Substitutions in a minibinder against a DUF222 domain-containing protein

The target was a DUF222 domain-containing protein from Actinomycetes.

Target sequence: MRVSPPTDDELRQNFEEMLASVCSGGGLRSATGLDMKTEDALWAIARAHPEVPDDLVAAARAAFAGQLDGTNARERREALARKIEELDRRGQAR

Starting binder sequence: SPEAERAGDELLFQLWQKRQSLFSTARREIMSPALVREKGEKLIAAASANPLLSPRQVEILKVIFEEDFAEYEEEMAALQ

Here is the predicted structure of the unmutated complex.
């Protein structure tokens, strides 16, 4: 049985809720639909709390923008491709 | 078939992301290495049983997991 993926509006709302949470000393809930890069950036804010630099908030917003415009997914696919190429080179050297 | 090959590549990408998320969560929560290995082995077992993945694709996941796991063990040992 499938659960419908969240809309962009739902993702924006979830992002703002989670950002407010980590800025207030909380954490992230499950099932937000936020990608790993966005969640990692939000957890960096949680680790910095209560002395949260403005640049960590800006980084979280940039990561979320990258989720919405497809940049994060492209970067992850490229990273996997590079890792596979690396493993192939090691196999070829043997 | 082309559809089966594309589905296998997409599944590999999804499993690769799940493995990556496992270690990100593990570092955040300071999960025991035993628990991380248990979760990683369940993911690899599921991949091994999936007909969409080739043996090479399963081996790629295994190698990457073992590399990440060795790094994680070193990090957890350093926290003691």
């Amino acid at each position: 049985m499938r659960v419908s993926p969240p809309t962009d509006d739902e993702l924006r709302q979830n992002f703002e809720e989670m950002l407010a949470s980590v800025c207030s000393g909380g954490g992230l809930r499950s099932a937000t639909g936020l990608d790993m890069k966005t969640e990692d950036a939000l957890w960096a804010i949680a680790r910095a709390h209560p002395e949260v630099p403005d640049d960590l908030v800006a980084a979280a917003r940039a990561a979320f923008a990258g989720q919405l415009d497809g940049t994060n997914a492209r970067e992850r696919r490229e990273a996997l491709a590079r890792k596979i190429e690396e493993l192939d080179r090691r196999g070829q050297a043997r | 078939s082309p559809e089966a090959e594309r589905a296998g590549d997409e599944l590999l990408f999804q499993l690769w992301q799940k493995r990556q998320s496992l270690f990100s969560t593990a570092r955040r929560e300071i999960m025991s290495p035993a628990l991380v290995r248990e979760k990683g082995e369940k993911l690899i077992a599921a991949a091994s049983a999936n007909p969409l993945l080739s043996p090479r694709q399963v081996e790629i996941l295994k190698v990457i997991f073992e590399e990440d796991f060795a790094e994680y063990e070193e990090e957890m040992a350093a926290l003691q």

Every structure and binding outcome described here was predicted by computation rather than measured.

Design 1. Predicted affinity for the L12I+Q20F variant fell far below that of the starting design. In the binder's first helix, Leu12 had grazed target Leu80 and Ile84, while Gln20 had rested against target Met36. The variant could not be placed reliably on the target, so it was unclear whether the branched isoleucine, the bulky phenylalanine or both were responsible. The starting design was kept.

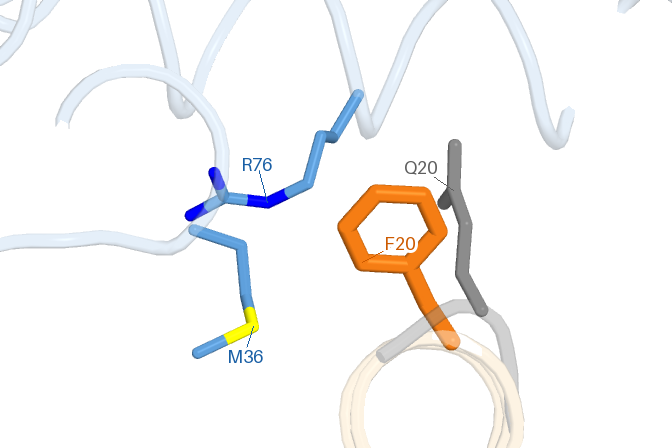
The Q20F substitution near target Met36 and Arg76, with the old side chain in gray, the new one in orange and target residues in blue. Only one of the repeated predictions is pictured each time, with dashes for its possible hydrogen bonds; the description keeps to bonds found in a majority of the models.

Design 2. The modelled effect of L12P+F13Q+R28E+I64V on binding was strongly negative, and no dependable complex emerged. Binder Phe13 had lain against target Arg76, Arg77 and Leu80, binder Arg28 had paired with target Asp40 and touched Trp43, and binder Ile64 had met target Lys83 and Leu87. Proline tends to break helices, glutamate could repel Asp40, and the other substitutions removed nonpolar surface, so several causes were plausible.

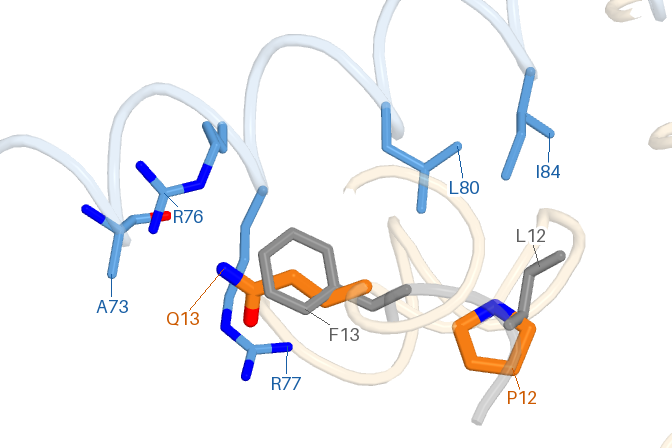
F13Q and L12P, overlaid on the earlier design's pose, near target Arg76, Arg77, Leu80 and Ile84.

Design 3. The computed interaction of the K18L variant kept about the strength of the starting design. Neither lysine nor leucine at this first-helix position made lasting contact with the target. Binder Arg28 gained a salt bridge, a pairing of opposite charges, with target Glu39, but this brought no evident benefit, and the substitution was not adopted.

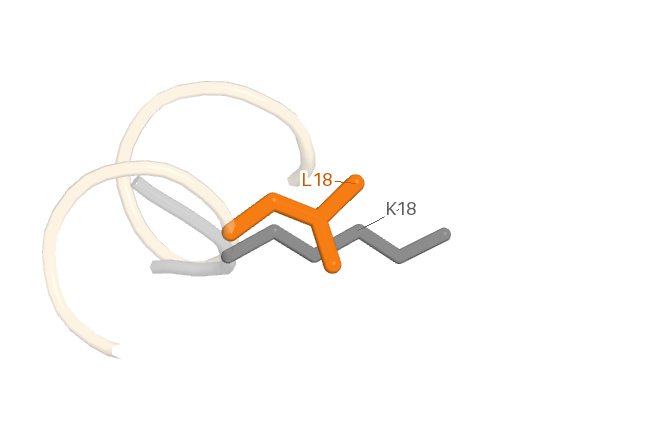
The K18L substitution, with no target residue near enough to be drawn.

Design 4. With E10W+L12E+Q17K+Q20W swapped in, predicted binding ended up far weaker than at the start. Binder Glu10 had formed a salt bridge with target Arg77, and binder Gln17 had hydrogen-bonded to target Arg76. The variant's placement was uncertain, but tryptophan could not supply Glu10's charge, and Lys17 may have repelled the arginine. A new charge near target Leu80 and a large ring near target Met36 could also have contributed.

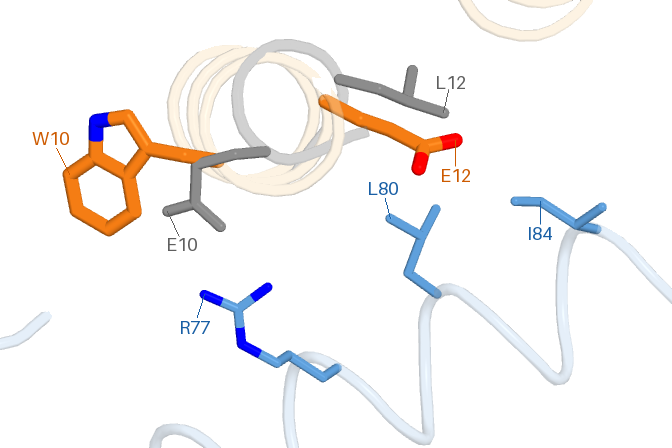
E10W and L12E, overlaid on the earlier design's pose, with target Arg77, Leu80 and Ile84.

Design 5. F13Y+Q17D+R28E+I60V was expected to weaken binding greatly relative to the starting design, and gave no trustworthy binding arrangement. It added a hydroxyl to the binder's ring beside target Leu80, shortened the side chain reaching target Arg76, and reversed the charge facing target Asp40. It also trimmed binder Ile60, which had sat against target Ile84 and Leu87. No single substitution could be blamed.

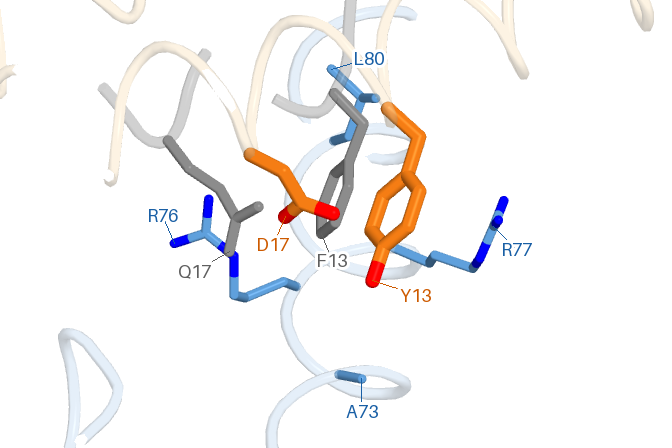
F13Y and Q17D beside target Ala73, Arg76, Arg77 and Leu80.

Design 6. Predicted affinity for the E10D+E67K variant dropped sharply from the starting level, leaving no reliable model of the complex. Glu67, in the binder's third helix, had formed salt bridges with target Lys83 and Arg90, so lysine there probably met repulsion. Aspartate kept the charge of binder Glu10 but had less reach toward target Arg77, which may have added to the loss.

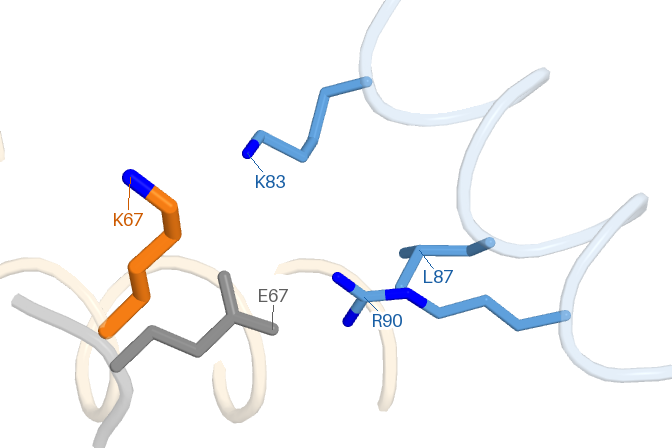
E67K with target Lys83, Leu87 and Arg90.

Design 7. The modelled interaction of the Q17E variant gained strength over the starting design. Binder Gln17 had leaned on target Arg76 and hydrogen-bonded to it, and glutamate kept that packing while forming a salt bridge. The two side chains are nearly the same size and shape, so the gain likely came from adding a complementary charge without disturbing the fit. This became the best design so far, and Q17E was carried forward.

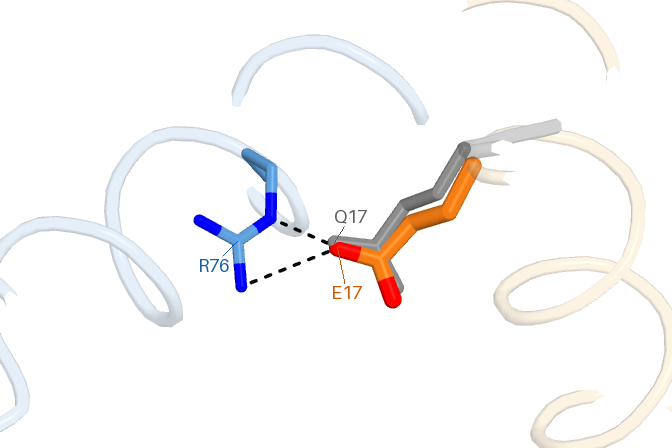
Q17E beside target Arg76.

Design 8. With V63K swapped in, the binder was predicted to bind much like the best design so far. Val63, in the binder's third helix, had contacted target Leu87, and lysine did too. The hydrocarbon stretch of the lysine side chain probably stood in for valine. With nothing gained, valine stayed.

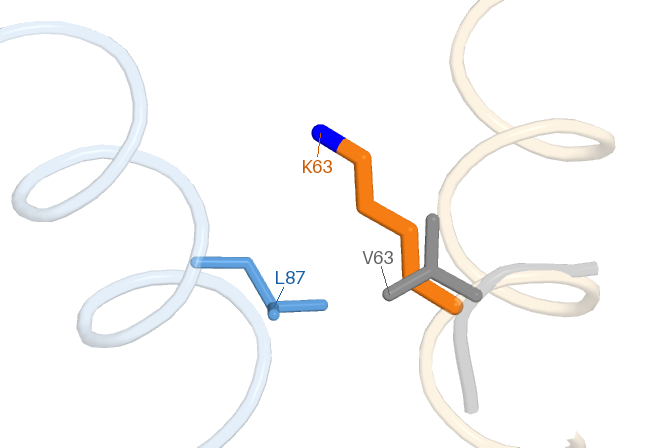
V63K beside target Leu87.

Design 9. W16Y+S21I+I64D+E67Y was expected to weaken binding severely, and the variant found no convincing position on the target. Binder Trp16 had covered target Ala79 and Leu80, while binder Ser21 had only brushed target Met36. I64D put a charge where isoleucine had met target Lys83 and Leu87, and E67Y removed the acidic partner of target Lys83 and Arg90. These two seemed the likeliest causes, though this design could not separate them from the others.

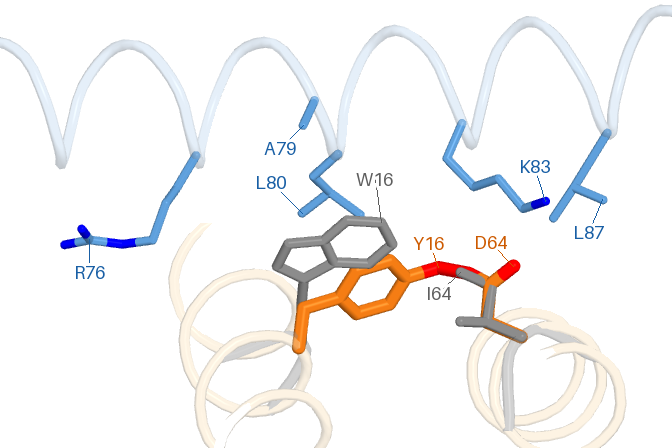
W16Y and I64D, overlaid on the earlier design's pose, with target Ala79, Leu80, Lys83 and Leu87.

Design 10. The predicted effect of E10M on binding was negative against the best design so far. The salt bridge from binder Glu10 to target Arg77 disappeared, and methionine made no persistent contact in its place. Farther away, binder Ile64 lost touch with target Leu87. The simplest reading was that position 10 contributed through its charge, which a neutral side chain of similar length could not replace.

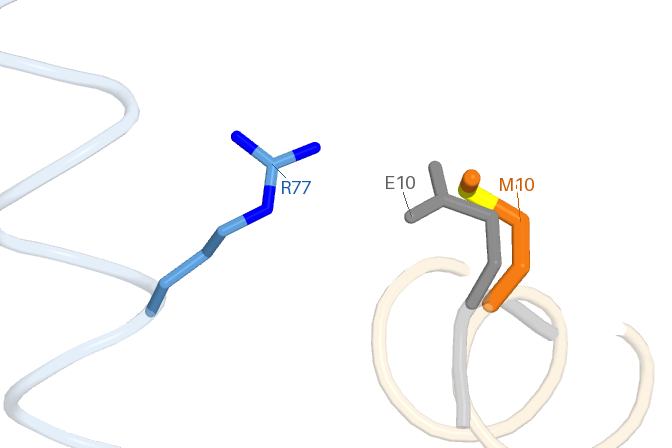
E10M near target Arg77.

Design 11. The computed interaction of the F13R variant lost a great deal of strength against the best design so far, and its geometry could not be established. Binder Phe13 had nestled among target Arg76, Arg77 and Leu80. An aromatic ring can lie against both leucine and arginine side chains, whereas the incoming arginine probably fitted less well and brought a positive charge close to two others.

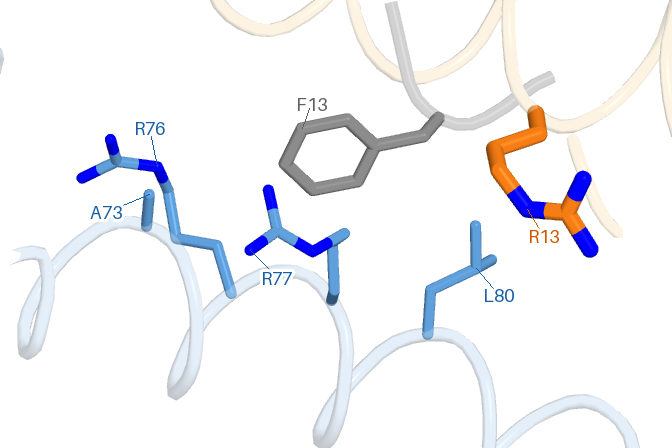
F13R among target Ala73, Arg76, Arg77 and Leu80.

Design 12. Swapping in A4E+S24K left predicted binding about level with the best design so far. Binder position 4 had no stable contact before or after. Binder Ser24 had hydrogen-bonded to target Asp40, whereas lysine formed a salt bridge with it and lay against both it and target Met36. The added contacts brought no clear advantage, perhaps because immobilizing a long, flexible side chain has a cost. Neither substitution was kept.

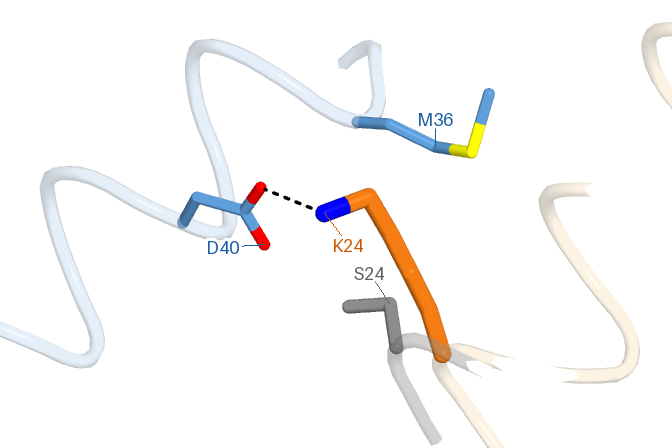
S24K with target Met36 and Asp40.

Design 13. E67Y was expected to weaken binding drastically, and no well-defined complex was obtained. Tyrosine could not reproduce the salt bridges from binder Glu67 to target Lys83 and Arg90, which suggested that this site favored a negative charge. The substitution was enough by itself to give a loss like that of design 9, though that did not clear its companions there.

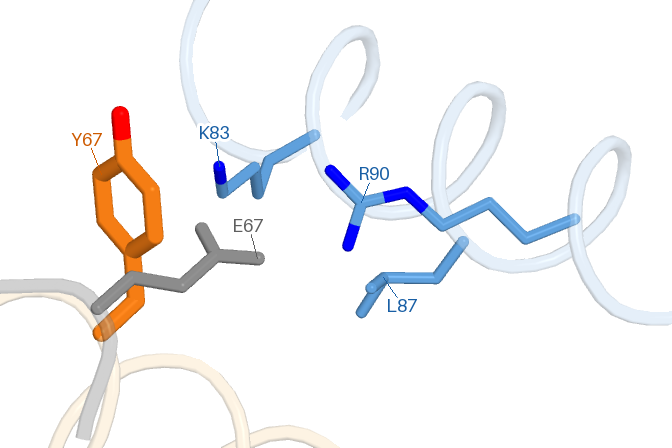
E67Y with target Lys83, Leu87 and Arg90.

Design 14. Predicted affinity for the W16L+E67Q variant went down steeply from the best design so far. Binder Leu16 kept tryptophan's contact with target Leu80 but not with Ala79. Binder Gln67 only skimmed target Lys83, Leu87 and Arg90, with the salt bridges gone, and binder Phe13 left target Arg76 while picking up Ala81 and Ile84. Glutamine resembles glutamate without the charge, so the result again pointed to charge at position 67, although W16L may have shared the blame.

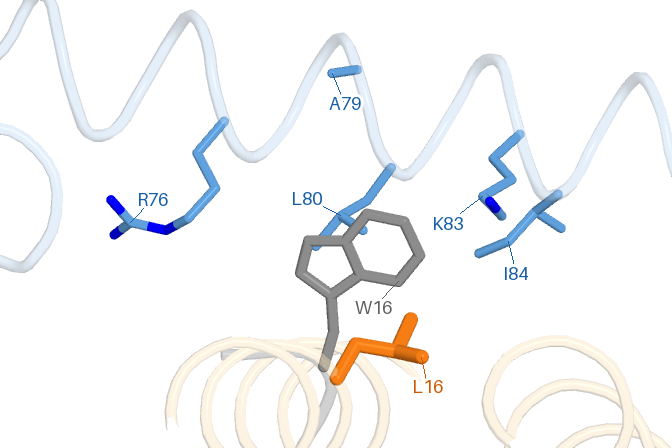
W16L with target Arg76, Ala79, Leu80, Lys83 and Ile84.

Design 15. The computed effect of F13W+R28K on binding was heavily negative, with no credible placement of the binder. Both substitutions were chemically conservative. Tryptophan may nevertheless have been too large for the space that binder Phe13 occupied among target Arg76, Arg77 and Leu80. Lysine also lacks arginine's flat tip, which may have helped binder Arg28 lie against target Trp43. Either could have mattered.

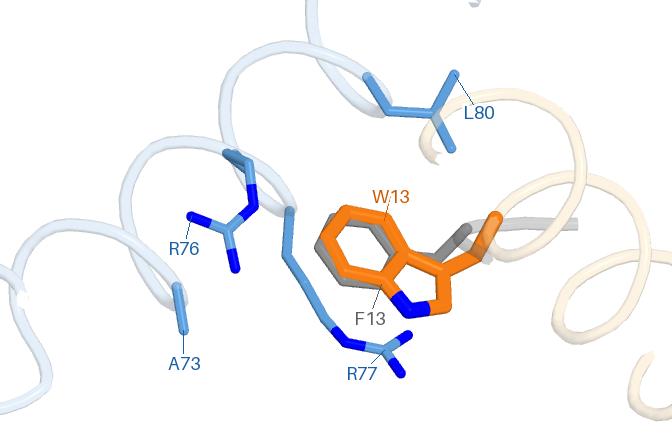
F13W among target Ala73, Arg76, Arg77 and Leu80.

Design 16. The predicted interaction of the W16Y+R19I variant gained strength over the best design so far. Binder Tyr16 retained contact with target Leu80 but gave up Ala79, binder position 19 engaged the target steadily in neither form, and binder Ile64 lost its contact with target Leu87. These contacts did not explain the improvement, and neither substitution had been tested alone. Both were carried forward with Q17E.

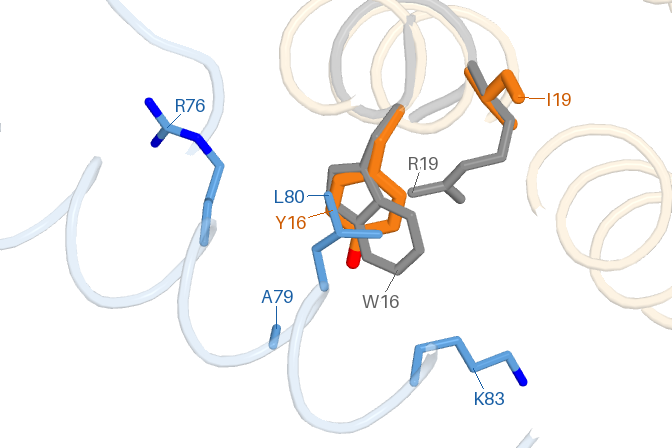
W16Y and R19I, shown with target Arg76, Ala79, Leu80 and Lys83.

Design 17. With L12Q+K18L+K39L+K62R swapped in, modelled binding ended up stronger than in the best design so far, and all four were kept. The binder shifted on the target. Its Lys18 and second-helix Lys39 had made no lasting contacts, but Leu18 now settled against target Phe15, Met18, Leu19 and Leu28, and Leu39 against target Arg12 and Phe15. Binder Leu11, Gln14 and Leu15 also reached target Val22. Binder Gln12, like the leucine before it, merely grazed target Leu80 and Ile84, and binder position 62 remained unengaged. Replacing two lysines with leucines plausibly let the binder cover a largely hydrophobic patch. Because K18L alone had been neutral in design 3, any benefit from it apparently depended on other substitutions.

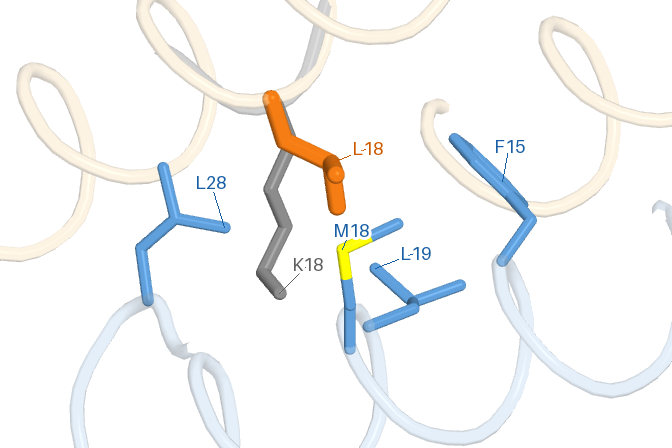
K18L, with the old binder overlaid on the new pose, beside target Phe15, Met18, Leu19 and Leu28.

Design 17 was the best overall. It carried L12Q+W16Y+Q17E+K18L+R19I+K39L+K62R, had a confidently modelled interface, and was predicted to bind far better than the starting design.

Final binder sequence: SPEAERAGDELQFQLYELIQSLFSTARREIMSPALVRELGEKLIAAASANPLLSPRQVEILRVIFEEDFAEYEEEMAALQ

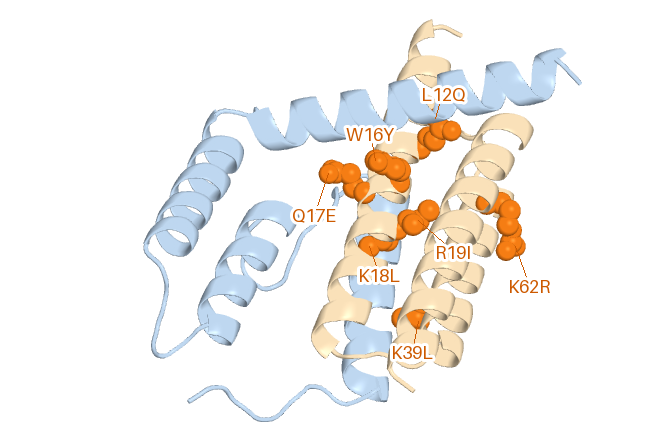
The whole final complex, with the target in pale blue, the binder in pale orange and side chains that differ from the start as orange spheres.

Taken together, the predictions favored acidic binder residues along the target's positively charged helix: Glu10 for target Arg77, Glu17 for target Arg76, and Glu67 for target Lys83 and Arg90. They also favored phenylalanine at binder position 13, against target Arg76, Arg77 and Leu80. Single substitutions supported each of these choices. Around them, binder Tyr16 met target Leu80, the nonpolar binder residues Ile60, Val63 and Ile64 together covered target Lys83, Ile84 and Leu87, and binder Arg56 paired with target Asp88.

On the target's other surface, around Phe15, Leu19 and Val22, the predictions favored hydrophobic side chains, with binder Leu18 and Leu39 joined by Leu11, Leu15, Leu22 and Leu43. Binder Glu38 and Lys42 bordered this patch with salt bridges to target Arg12 and Glu16, respectively, although their contributions were never tested. Binder positions 24 and 63 accepted lysine with no predicted gain.

The predictions argued against removing or reversing the negative charges at binder positions 10 and 67, and against arginine at position 13. Every other replacement of binder Phe13, and every change to binder Gln20, Arg28, Ile60 or Ile64, also accompanied a large predicted loss, but only in combinations, which made those weaker warnings.